Shaping a nanobody against a DUF6314 domain-containing protein

How do you grip a surface where greasy side chains on beta strands lie beside loops bearing charges and exposed backbone? Nonpolar groups need partners of matching shape, while polar groups give up water only at a cost. That is the problem facing our nanobody on its target, a DUF6314 domain-containing protein from Pseudonocardiaceae.

The target sequence: MQYWPVPDLAAYFGGAWRLDREIRTADGDPAGEVTGTATFTEAGGVLVYHEEGELRLGGYTGPVTRTLHYRPAGPGRAAVHFDHGGFFHDLDLRTGHWTADHPCRADFYRGEYCVTGAARWRQEWAVRGPAKDHVIVSRFTR

The starting nanobody: DVQLQESGGGLVQAGGSLRLSCAASGSIDSFFLVGWWRQAPGKEREFVARIGLMNNIRLADSVKGRFTISIDSAENTLALQMNRLKPEDTAVYYCFAVGSKLYWGQGTQVTVSS

Modelled complex:
């Protein structure tokens, strides 16, 4: 598998994407899904990520939204923050592939970005904790 | 099967506060989502608040700024702190949790007098 280098985050990500997300248990069984859209919008030198979708998880159905700020840190690089300002993870997609870590209370989140084409990329987040073990895969296409 | 049990409901004057708790038979931290719904007499159930993956919190617009949702891992409980209560907050409050399926508690009555 060869990755698609992204030396200019705004040029690659800018605009709208279809979002297809899958939530799996540690055993690999499907647990839930999100379908929706995500957009990246340049505002004030920041690339603002916003997603809107419908979550279906174990009989629960409801809307979901999320906003993240990708603050530029050089070619292909960003510091990713939550909309309330807290740091989430760093990012370097100059090779089109990146792994990142985010500790959260007693849980540990390990993320992977894979850019696989001009209009296709995904994230995978493995969540590990004393009482938690699952994987979230988010696929973006346009 | 998971069993959920709410507590902390009761009668309170408008402007007052209550704290609801939800205990789970398994670890509260093991669920993908945990939260609260409510149902007033003669009305449809209404979303109140949830905590999801990566500690993503969502509150209904009608309770933002007044209600706080949290997990107490040491007590193994989900909590709903309700401040500045209004008569329209009167309802049966249900804890819910999403794991392999959607689980509901039995409900606890909250009554806010004017």

Every structure and binding outcome here is computed, not measured. Residues are numbered sequentially along each chain, without an antibody numbering scheme. Each design is made from, and compared with, the best so far, which we call the working design.

Q: If we make the swap L53P in CDR2, does the binder hold the target any differently?

A: Yes, it is predicted to lose hold. The binder's L53 rests against target I23, H134 and I136, and with proline the complex cannot be modelled reliably. Proline probably lacks the reach for that patch, and may distort the loop. We keep leucine.

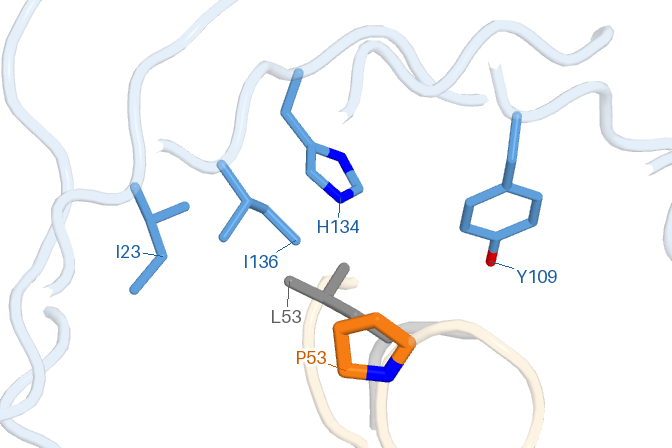
L53P beside target I23, Y109, H134 and I136, with the old side chain gray, the new one orange and target residues blue. These views use one predicted model apiece and draw its polar contacts as dashes; the description keeps to bonds found in a majority of the models.

Q: Does a design with L53F, N56S and L102V bind more tightly or more loosely?

A: More loosely, by prediction. Beforehand, L53 fills its patch, N56 grazes target T65, and L102 in CDR3 lies against target G59 and Y60, bonding backbone to backbone with G58. No dependable arrangement emerges afterward, so contacts cannot tell us which swap is responsible. None is kept.

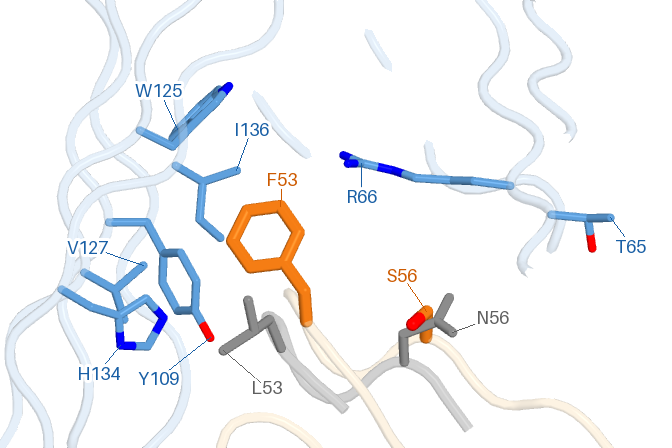
L53F and N56S near target T65, Y109, H134 and I136.

Q: Your estimate: do L33V and L102W improve, impair or maintain binding?

A: They are expected to impair it. L33 in CDR1 nestles against target L55, L57 and Y60, and L102 also meets that tyrosine. Valine may be too short or tryptophan too bulky, but this design's placement is too uncertain to say. We stay with the start.

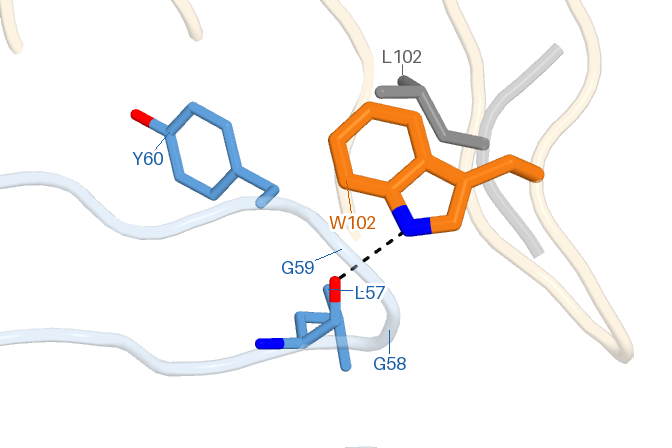
L102W beside target L57, G58, G59 and Y60.

Q: Should we expect G99Y and L102Q, both in CDR3, to boost binding?

A: Yes, a large boost is predicted. G99 only brushes target G58, whereas tyrosine reaches target T25. Q102 preserves leucine's contacts and adds a hydrogen bond to the target's G59 backbone. Elsewhere, binder R50 and N56 gain hydrogen bonds to the backbone of target P63 and T65 respectively, binder R58 meets P63, and binder M54 leaves target W125. Added surface and satisfied backbone groups plausibly both help, though we cannot separate the swaps. This becomes the working design.

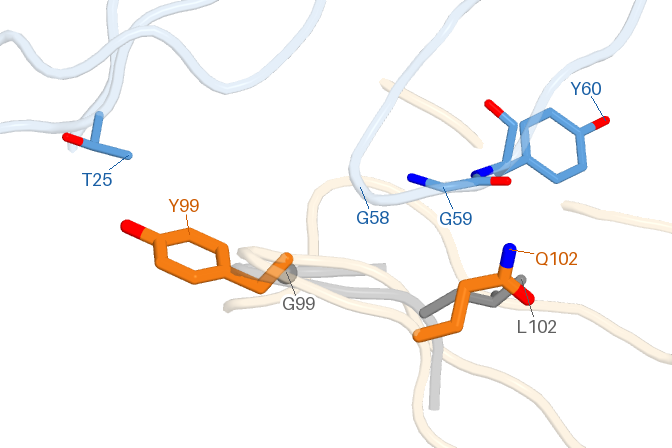
G99Y and L102Q with target T25, G58, G59 and Y60.

Q: With G52L in CDR2, does the binder's grip change?

A: Yes, the modelled grip is far better. Glycine makes no lasting contact, while leucine settles against target L55, probably burying nonpolar surface. Binder M54 also gains a backbone hydrogen bond to target R66, although Q102 loses its backbone bond to target G58 and its close fit against G59. We carry L52 forward.

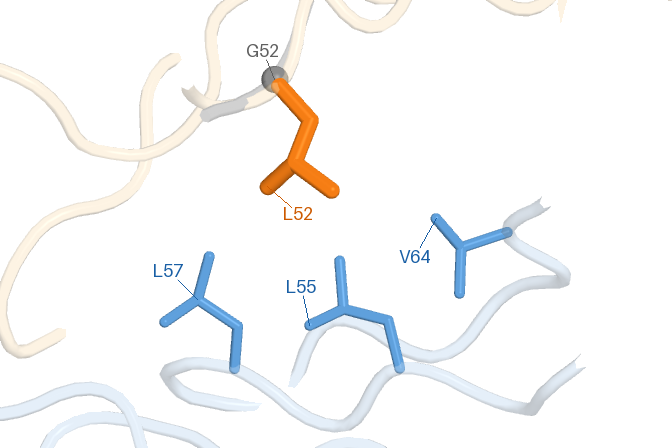
G52L among target L55, L57 and V64.

Q: Would you tell me whether F32R, V98I and S100D make binding tighter or looser?

A: Looser, the prediction says. F32 in CDR1 spans target I23, T25, A31, L57 and H134; arginine retains only A31 and L57. I98 keeps target L57 and trades G58 for Y60, while position 100 still just skims G58. Binder D29 gains a backbone hydrogen bond to target K132, and M54 regains target W125. Lost nonpolar cover at 32 may outweigh those gains, but no swap is isolated. We drop all three.

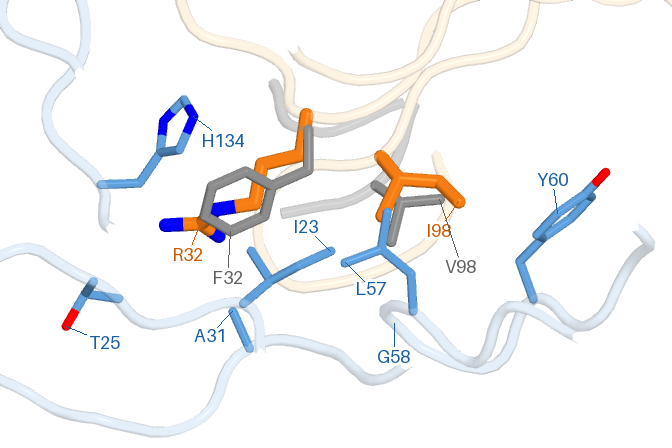
F32R and V98I with target I23, A31, L57, Y60 and H134.

Q: What do you reckon for F32L, M54G and S100K: improved, impaired or maintained?

A: Binding is computed to improve. L32 keeps target I23, L57 and H134 but releases T25 and A31. G54 gives up methionine's contacts with target F88 and Y109 and the bond to R66. Where serine hardly reached the target, K100 lies along T25 and forms a salt bridge with target D29. That charge pairing is a plausible cause, though glycine might also relax CDR2. All three swaps enter the working design.

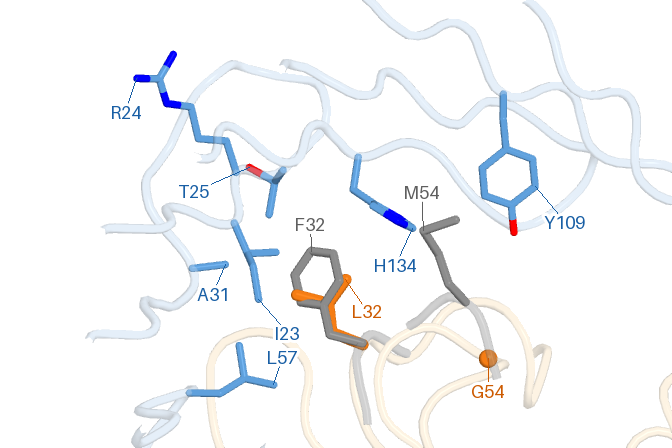
F32L and M54G with target I23, T25, L57, Y109 and H134.

Q: Should S30R in CDR1 give us a boost?

A: No, expect no change. Serine and arginine alike only graze target A131, so the new charge apparently finds no partner. We keep serine.

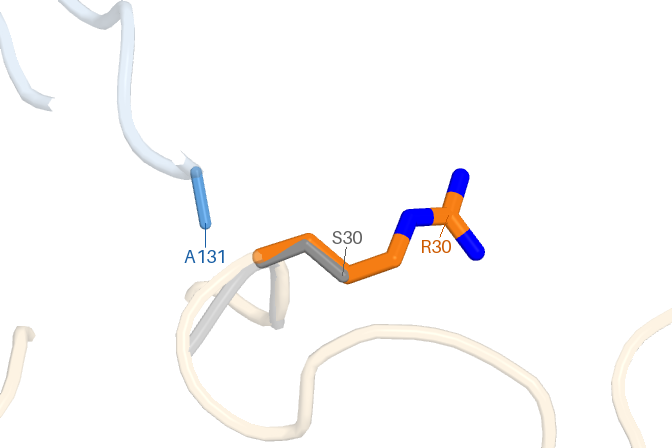
S30R beside target A131.

Q: If we restore phenylalanine with L32F, does the hold differ?

A: Not really; the predicted hold is about the same. The ring recovers target T25 and A31 on top of leucine's contacts, to no evident benefit. This suggests that the earlier gain comes from M54G, S100K or both. L32 stays.

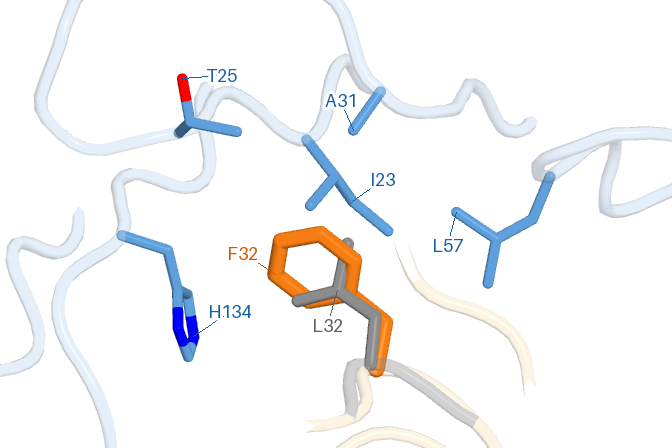
L32F among target I23, T25, A31, L57 and H134.

Q: Do S27L and Q102S bind the target more tightly or more loosely?

A: Neither; this design is modelled to bind about as well. L27 in CDR1 turns a glancing touch on target A131 into real contact, while S102 loses glutamine's bond to the target's G59 backbone. Binder R50 gains a hydrogen bond to target Y60, and V98 leaves target G58. Perhaps the changes cancel. Neither swap is kept.

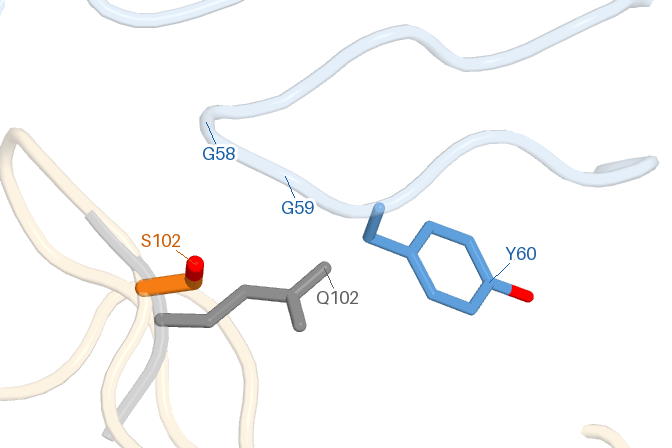
Q102S beside target G58, G59 and Y60.

Q: Estimate the effect of L33M with L52Y: better, worse or unchanged?

A: Binding is expected to be maintained. Methionine, flexible and nonpolar, meets target L57 and Y60 as leucine does. Y52 keeps target L55 and adds I23 and V64, while Q102 gains a bond to the target's G58 backbone and leans on G59. The contacts do not explain why this brings no gain. The working design stands.

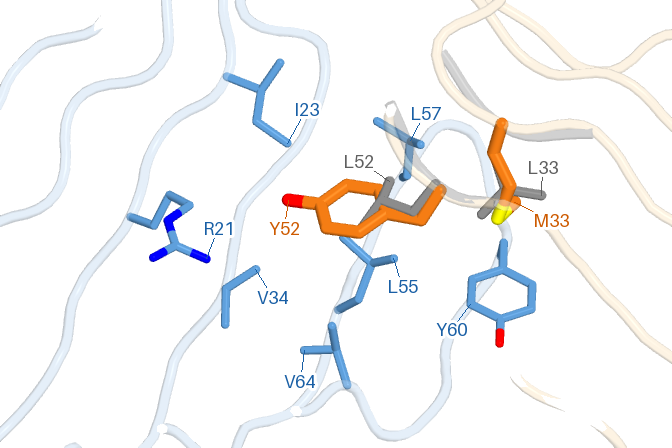
L33M and L52Y with target I23, L55, L57, Y60 and V64.

Q: Would you expect a boost from S30H, L33F and N56G?

A: No, expect a steep decline. In the working design, S30 skims target A131, L33 fits against target L57 and Y60, and N56 bonds to the target's T65 backbone. The new design has no trustworthy placement. A rigid ring may crowd position 33, and glycine has no side chain to bond with, but both explanations are inferences. We discard it.

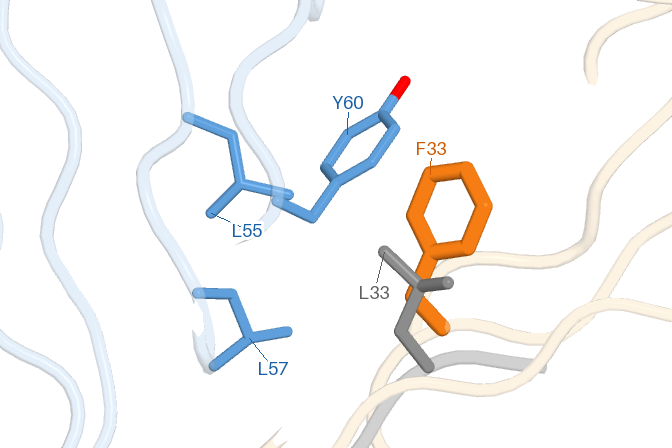
L33F beside target L55, L57 and Y60.

Q: Does R58Y in CDR2 alter how the binder holds on?

A: Not really, as modelled. Either side chain leans on target P63, so that contact seems not to need a charge. Arginine stays.

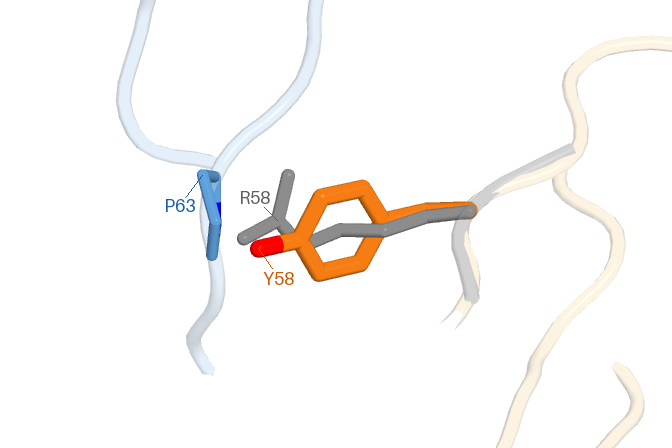
R58Y beside target P63.

Q: Tighter or looser, please, for S27M with L32W?

A: Predicted binding is looser. M27 makes fuller contact with target A131, and W32 adds target R24, T25 and A31 to leucine's partners. But binder Y99 loses T25, and K100 loses its salt bridge with target D29. The large ring may be displacing CDR3. We keep neither swap.

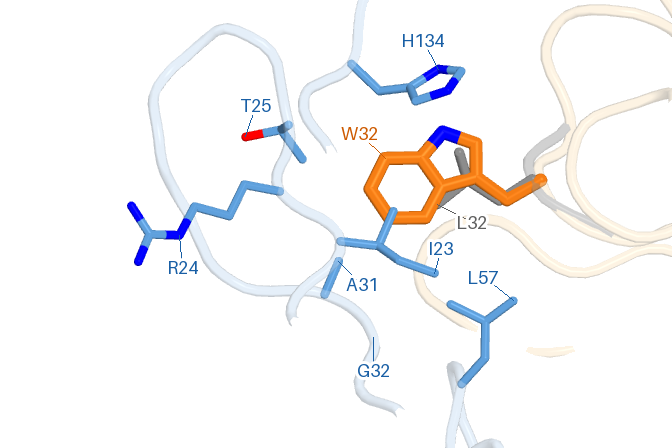
L32W among target I23, R24, T25, A31, L57 and H134.

Q: Do the binder swaps D29L and L33Y improve, impair or maintain binding?

A: They are predicted to impair it badly. Binder D29 only skirts target A131 and K132; leucine meets P130 and bonds through its backbone to K132. Y33 keeps target Y60, adding a hydrogen bond, but loses L57. Although L52 gains target V64 and Q102 gains Y60, L32 loses target I23 and K100's salt bridge breaks. A ring at 33 may shift the interface, consistent with the design containing L33F. Both swaps are dropped.

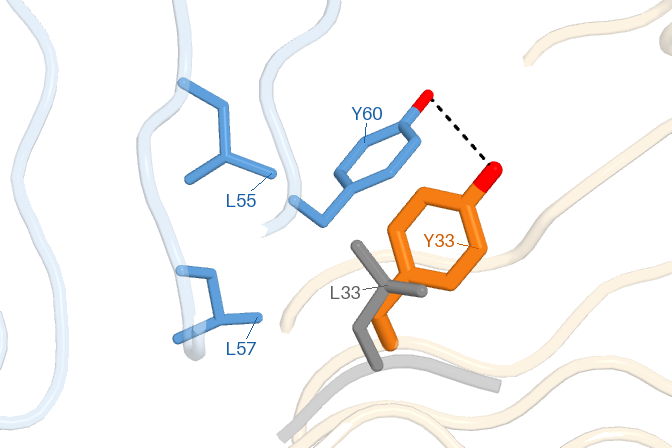
L33Y beside target L55, L57 and Y60.

The best design overall carries F32L, G52L, M54G, G99Y, S100K and L102Q, and is predicted to bind far better than the start.

Its sequence: DVQLQESGGGLVQAGGSLRLSCAASGSIDSFLLVGWWRQAPGKEREFVARILLGNNIRLADSVKGRFTISIDSAENTLALQMNRLKPEDTAVYYCFAVYKKQYWGQGTQVTVSS

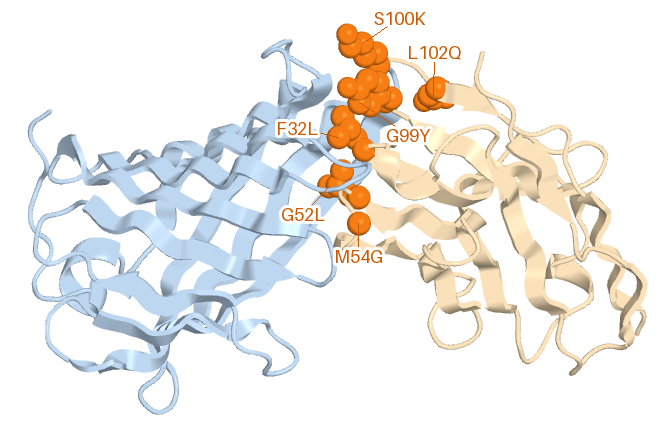
The whole final complex, with the target pale blue, the binder pale orange and side chains that differ from the start as orange spheres.

So what does this target want? The predictions favor a nonpolar core, with binder leucines 32, 33, 52 and 53 covering target I23, L55, L57, Y60, H134 and I136, supported by binder F47, F96 and V98. Position 52 benefits from a substantial side chain, and 32 accepts leucine or phenylalanine. Around that core, they favor Y99 against target T25, K100 paired with target D29, and polar side chains at 50, 56 and 102 bonding to target backbone. The swaps tried alone at binder positions 30 and 58 make little difference.

The predictions disfavor proline at 53. Less certainly, since these come with other swaps, they disfavor phenylalanine at 53, arginine or tryptophan at 32, and valine or especially an aromatic ring at 33. They favor side chains that fit alongside their neighbors over ones that simply touch more of the target.